Designing a nanobody against an RteC domain-containing protein

How can a binder grip a surface that mixes charged side chains, aromatic rings and an exposed strand edge? Nonpolar groups benefit from burial, while polar groups need new partners when they lose water. This site on an RteC domain-containing protein from Dysgonomonadaceae posed both demands at once.

Target sequence: MSKAIQMIDCAINFVKAENESNSHNKKNKKYSKYQWTADISNLVELAYAILESDCVNNGDAEIMAFVEFLGEMFNIKIGRCSDFYYKMRTKSGSRTAFLQKLIKALEARMDRDDEKRSN

Starting nanobody: QVQLVESGGGLAKPGGSLRLSCVATGTTVSGNDGGWYRQAPGKDRELVAEITGDGKLDYADSVKGRFTISRDDAKNAVYLQMSDLKSEDTAVYYCNIEAIERTGPLIPAEIYWGQGTRVTVSS

The two are predicted to dock like this:
């Protein structure tokens, strides 16, 4: 029991030291002032939708690089994007719920702005 | 290093029960999404059950009422209780954890998978 506790403590300290080293290696990296605070799957859904519309690099953008870039713009380091896409695709409900939310939110804003002008 | 170790698979008879366990090391299951997927020969991996970090449950239609996913934060584990097993439940079962480490301004987000545990349901 005592040796098992010591081994666990050593493993925890090793992980902490490795994380600190990785953070130190990134000390010159600039961070965006915009932090993604919604589900990571929502950001991945957005990235895939953008690329499927062919609006980036005349449709020649690569999904893994674009997802990584978009994540970094919001201070998220997204791992294998195919895993997140697969999770999104296998949902039992709507697979595009975030995009639908975006449409509704933007339209509601425009409707509010139109109502202000009618006065 | 993150590792997910599945166990509890094996041979079962139709109508039988099995309990799958997925124990995580190097990350926590508390507050993170966890799930079970399965892959039958010649098919794509499919969702079986998911438990979100805040406790919402999602099940494939084919297993609703027969399977229950749960999480034990103290044991750092995700479980799949399988009941009323059918031959079509035969597959390799994989657990996953969507790990988000909120330890700095750049937040890592990864999905980790286990190595799989085989479930065979035959008469």

Numbering is sequential along each chain and follows no antibody scheme. All structures were modeled, so every effect on binding is a prediction, not a measurement.

Initially, the nanobody's CDR3 loop paired with the target's backbone at Asn75, Lys77 and Gly79, its framework covered target Tyr86 and Thr90, and three of its acidic residues surrounded target Lys87. Each variant was built from and compared with the reference, the best design up to that point. Substitutions always refer to the binder.

1. I107L altered a CDR3 isoleucine that rested on target Ile76 and made backbone hydrogen bonds with Asn75 and Lys77. Computed binding went down. No reliable pose emerged, but isoleucine's β-branching may have supported an extended strand better than leucine did.

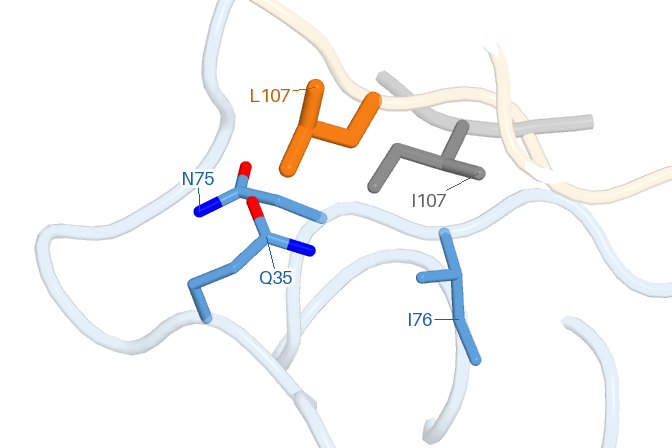
I107L near target Gln35, Asn75 and Ile76, with the old side chain gray, the new one orange and target residues blue. Each close-up shows one of several predicted models, with close polar atoms joined by dashes; the text follows the consensus of the predictions, so the two can differ.

2. E98F replaced a CDR3 glutamate that lay against target Phe84 and formed a salt bridge with Lys87. This sent computed binding down. The complex was uncertain; the ring could not replace the charge pair and may have been too bulky.

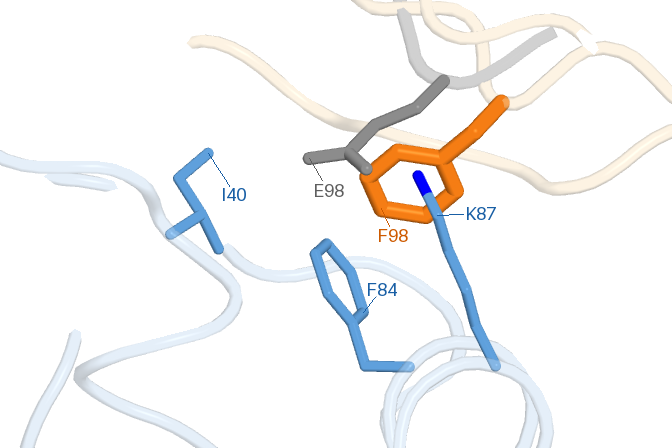
E98F beside target Ile40, Phe84 and Lys87.

3. E50V+E101Y changed CDR2's Glu50, another partner of target Lys87, and CDR3's Glu101, which had no stable contact. Computed binding went down. Without a dependable pose, neither substitution could be singled out.

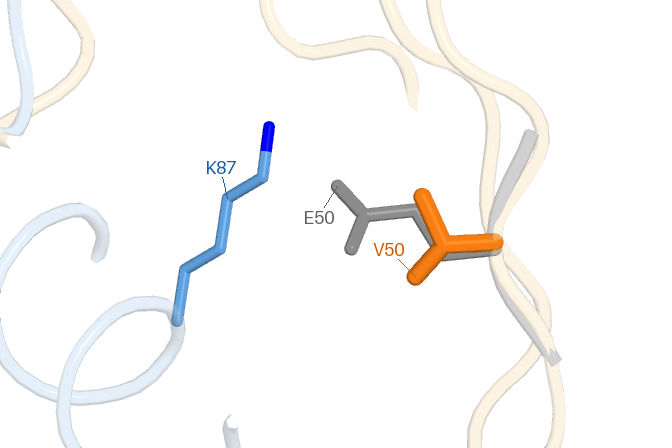
E50V overlaid on the earlier pose, near target Lys87.

4. D33Q+E98S+E110M replaced two salt-bridge partners of target Lys87, in CDR1 and CDR3, and a CDR3 glutamate that grazed target Gly79, Arg80 and Phe84. Together they took computed binding down. The nanobody could not be placed reliably, and losing three acids may have reduced its attraction to this basic patch.

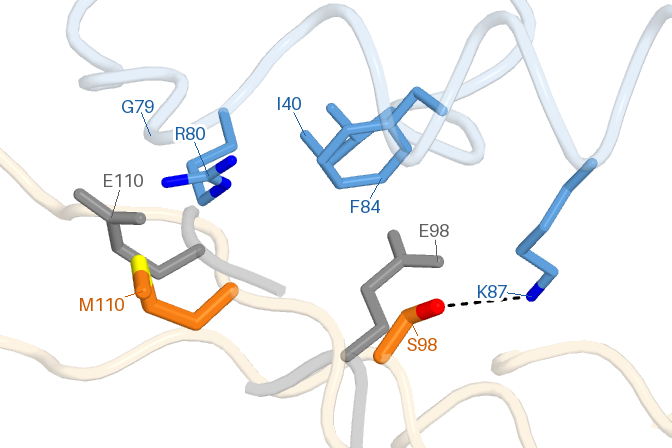
E98S+E110M among target Ile40, Gly79, Arg80, Phe84 and Lys87.

5. I111E put a carboxylate where a CDR3 isoleucine had nestled against target Asp83 and Phe84. Computed binding moved down. The geometry was unresolved, though repulsion from Asp83 and lost nonpolar contact were plausible causes.

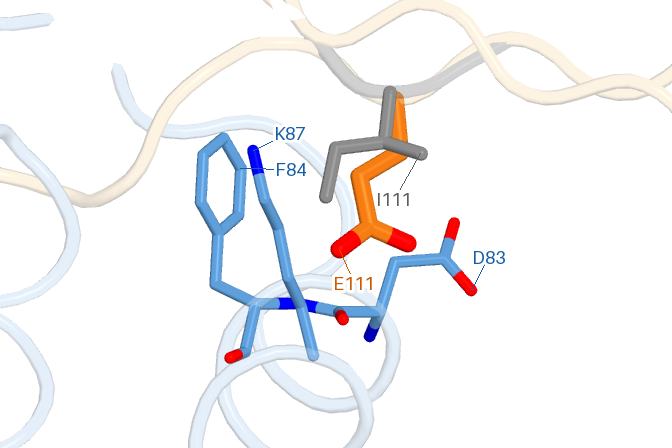
I111E overlaid on the earlier pose, beside target Asp83, Phe84 and Lys87.

6. P108E exchanged a CDR3 proline that only brushed target Lys77. Computed binding went up sharply, and this variant became the reference. Glu108 also just brushed Lys77, but binder Tyr37 gained a hydrogen bond to target Thr90, binder Pro105 a backbone hydrogen bond to Gln35, and binder Ala109 contact with Phe84. Binder Asp33 lost its salt bridge, and Leu106 loosened against target Asn75 and Ile76. Removing proline's constraint may have let the loop settle, perhaps helped by negative charge near Lys77.

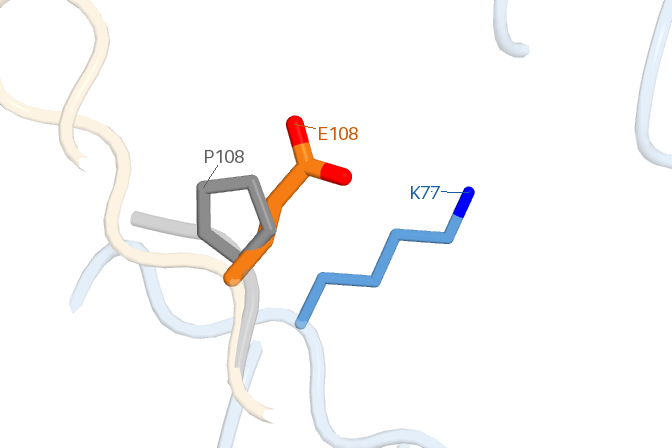
P108E next to target Lys77.

7. I100V shortened a CDR3 side chain that now scarcely reached target Ile40. Computed binding held about level, and the reference stayed. Valine kept the faint contact and binder Asp33 regained its salt bridge; the missing carbon apparently mattered little.

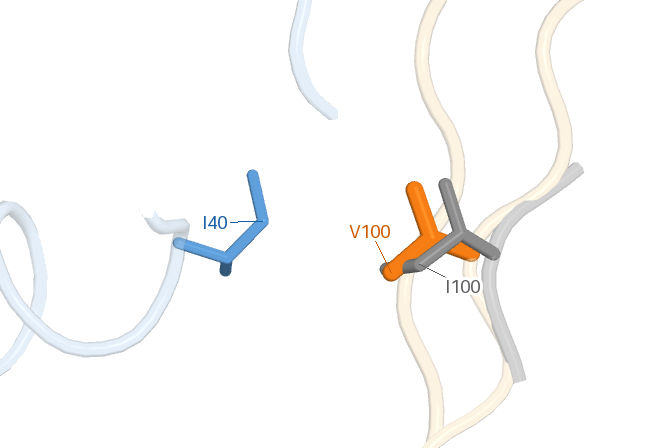
I100V next to target Ile40.

8. I111Y introduced an aromatic ring where isoleucine lay against target Asp83, Phe84 and Lys87. Computed binding went far down. Tyrosine touched the same residues, while shifts elsewhere included loss of the bond from binder Tyr37 to target Thr90 and return of binder Asp33's salt bridge. The larger ring may have disturbed how the framework sat.

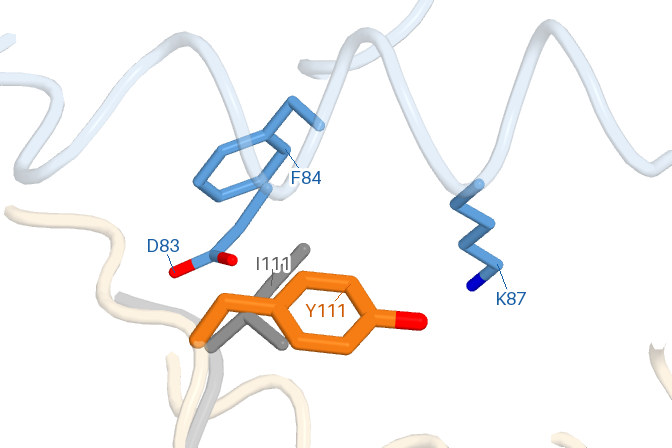
I111Y against target Asp83, Phe84 and Lys87.

9. L106N placed an amide where a CDR3 leucine skimmed target Tyr31, Asn75, Ile76 and Lys77. The change brought computed binding down. Asn106 grazed only Asn75, and binder Pro105 lost its bond to target Gln35, although contacts formed elsewhere. Leucine's light touches may have helped position the loop.

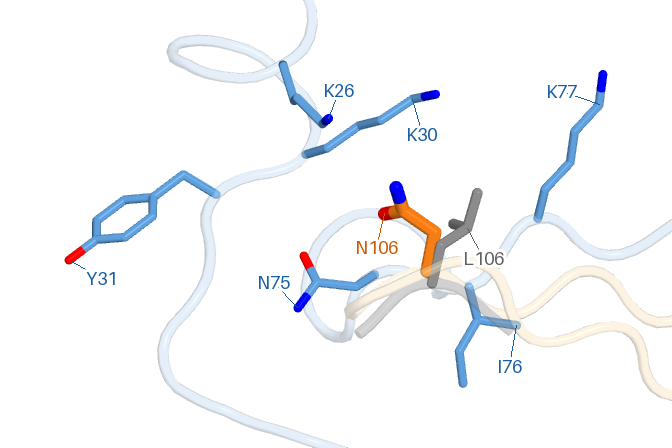
L106N amid target Tyr31, Asn75, Ile76 and Lys77.

10. E50N+E110R replaced one glutamate salt-bridged to target Lys87 and another lying near the like-charged target Asp83. Computed binding went up, and both substitutions joined P108E in the reference. Binder Asn50 and Asn96 now hydrogen-bonded to Lys87 and binder Tyr37 leaned on it, while Glu98 gave up its salt bridge. Arg110 lay against target Gly79 and Arg80, despite sharing the latter's charge. Relief of repulsion at Asp83 or the new surroundings of Lys87 could have been responsible, but neither substitution was tested alone.

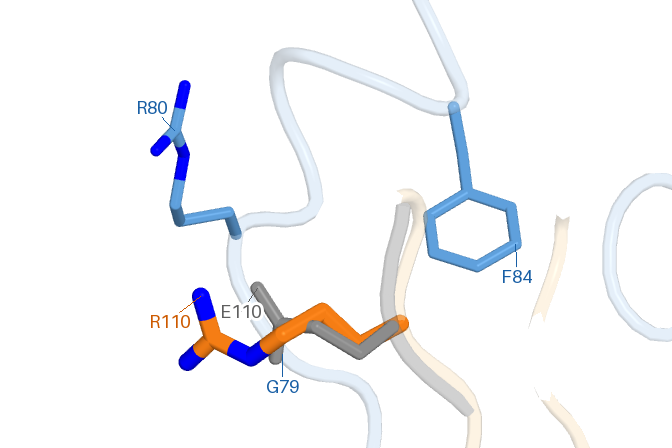
E110R beside target Gly79, Arg80 and Phe84.

11. N96E+E98W+I107Y changed three CDR3 residues that respectively bonded to target Lys87, touched Phe84 and paired with the backbone of Asn75 and Lys77. Computed binding went down steeply. No trustworthy pose remained; crowding by two large rings was one possible cause.

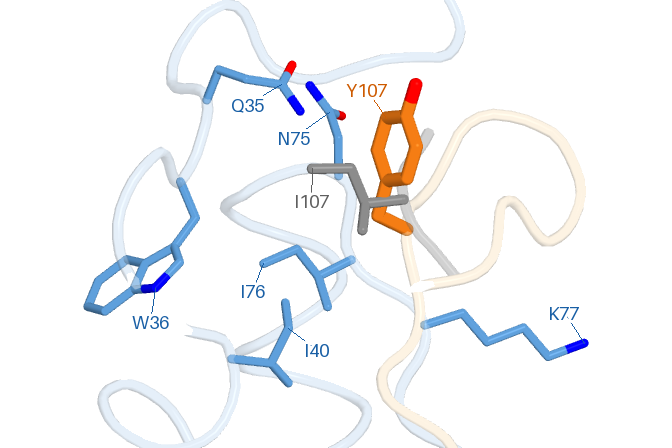
I107Y overlaid on the earlier pose, near target Trp36, Asn75, Ile76 and Lys77.

12. D33Y+P105V+L106R altered an aspartate now without a steady partner, the proline that met target Tyr31 and Gln35, and the lightly engaged leucine beside it. The combination drove computed binding far down. The pose was uncertain, so contacts could not explain the loss.

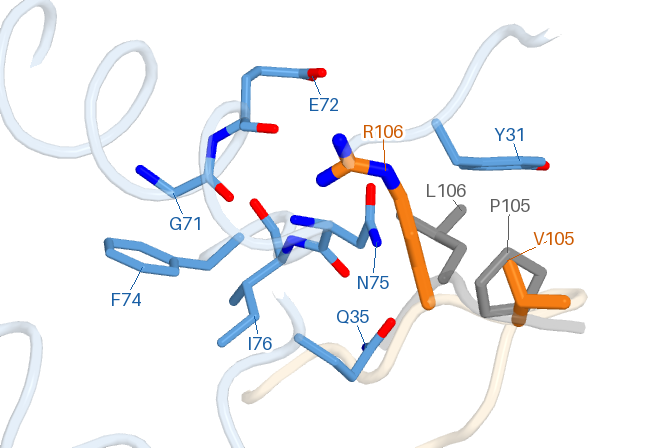
P105V+L106R overlaid on the earlier pose, near target Tyr31, Gln35 and Asn75.

13. E98A+A109G+I111K changed two residues resting on target Phe84, plus an alanine that touched target Ile40 and paired with the backbone of Lys77 and Gly79. Computed binding went down by a wide margin. No convincing complex formed in the model. Lost packing, a floppier strand or a new positive charge near target Lys87 could each have contributed.

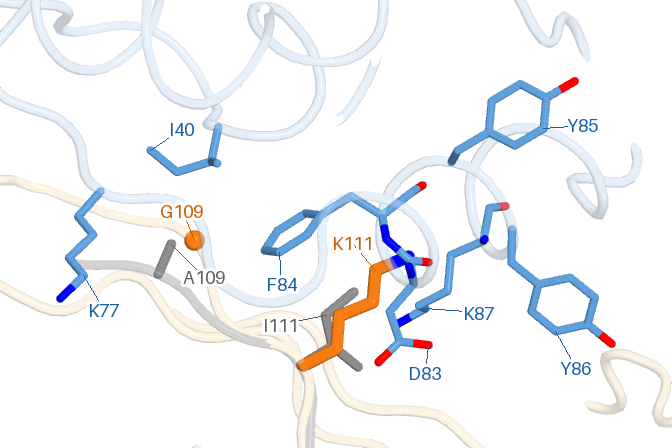
A109G+I111K overlaid on the earlier pose, near target Ile40, Lys77, Asp83, Phe84 and Lys87.

14. I107D put an acid at the position whose backbone paired with target Asn75 and Lys77. Computed binding went sharply down. Of those two bonds only the one to Lys77 survived, and binder Tyr37, Asn50 and Asn96 lost interactions with target Lys87, though Glu98 regained its salt bridge. Aspartate, a poor strand former, probably unsettled the pairing.

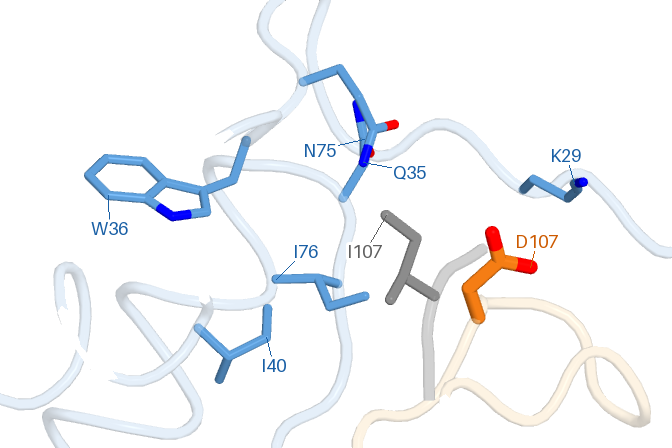
I107D near target Gln35, Trp36, Ile40, Asn75 and Ile76.

15. D58T+I111F replaced a CDR2 aspartate hydrogen-bonded to target Ser92 and the isoleucine seated on target Asp83, Phe84 and Lys87. This pair pushed computed binding far down. There was no reliable pose. A poorly fitting ring would agree with I111Y, but lost bonds to Ser92 could also have mattered.

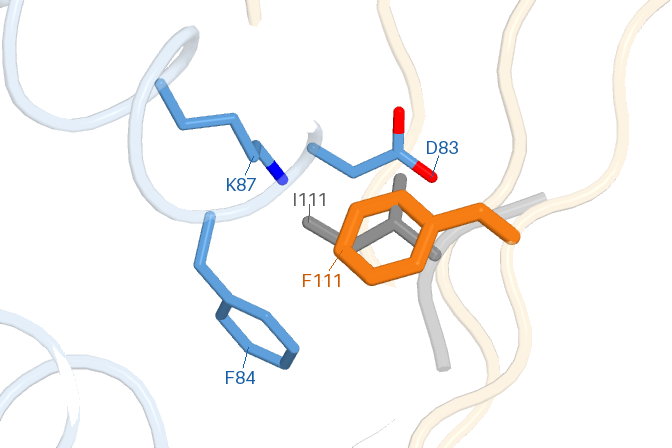
I111F beside target Asp83, Phe84 and Lys87.

16. G31N+N32Q+K56E changed two CDR1 residues and one in CDR2, none in stable contact with the target. Computed binding went up, and all three were kept. The new residues had no steady partners either, so contacts did not explain the gain. A more negative binder may have suited the basic site at longer range.

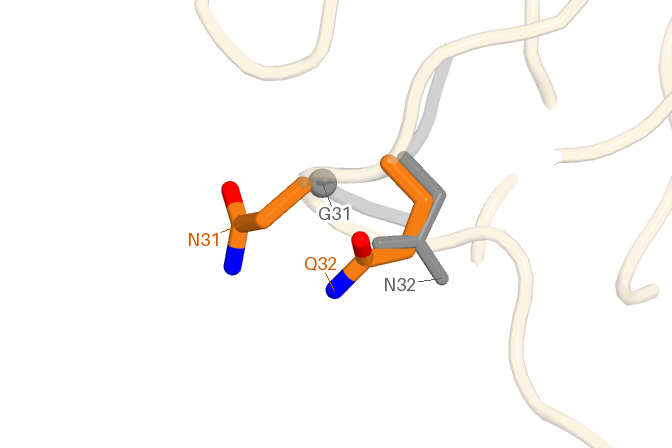
G31N+N32Q, with no target residue close enough to draw.

The best design overall was variant 16, carrying G31N+N32Q+E50N+K56E+P108E+E110R. Its computed binding was far above that of the start, and its interface was modeled with confidence.

Final sequence: QVQLVESGGGLAKPGGSLRLSCVATGTTVSNQDGGWYRQAPGKDRELVANITGDGELDYADSVKGRFTISRDDAKNAVYLQMSDLKSEDTAVYYCNIEAIERTGPLIEARIYWGQGTRVTVSS

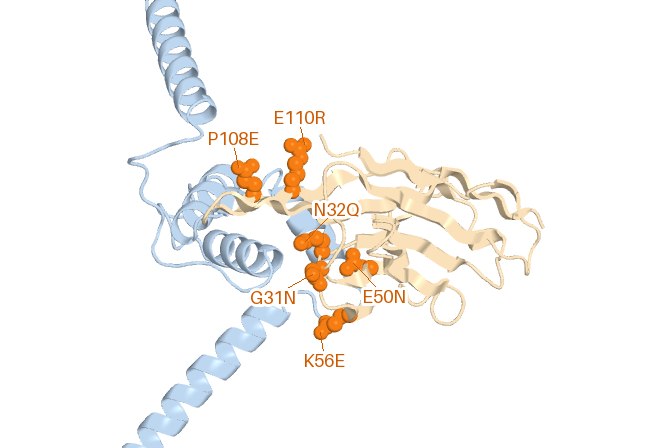
The final complex, with the target pale blue, the binder pale orange and side chains that differ from the start as orange spheres.

The predictions favored a CDR3 that paired with the target's strand edge through binder positions 107 and 109. β-branched isoleucine outperformed leucine and aspartate at 107, and glutamate was much better than proline at 108. Nonpolar contact came from binder Pro105, the small Ala109 and Ile111, with leucine preferred over asparagine at 106.

Around target Lys87, the favored design used neutral amides at binder positions 50 and 96, suggesting that salt bridges there were not essential, although Asn50 arrived together with Arg110. It kept Glu98 against target Phe84 and Asp58 bonded to target Ser92. The framework aromatics Tyr37 and Trp113 covered the target helix, but were never varied.

The predictions argued against an acid or aromatic ring at 111, a bulky ring at 98 and poorer strand formers at 107. They also gave reason to look beyond the closest contacts, since some gains came from positions that hardly met the target.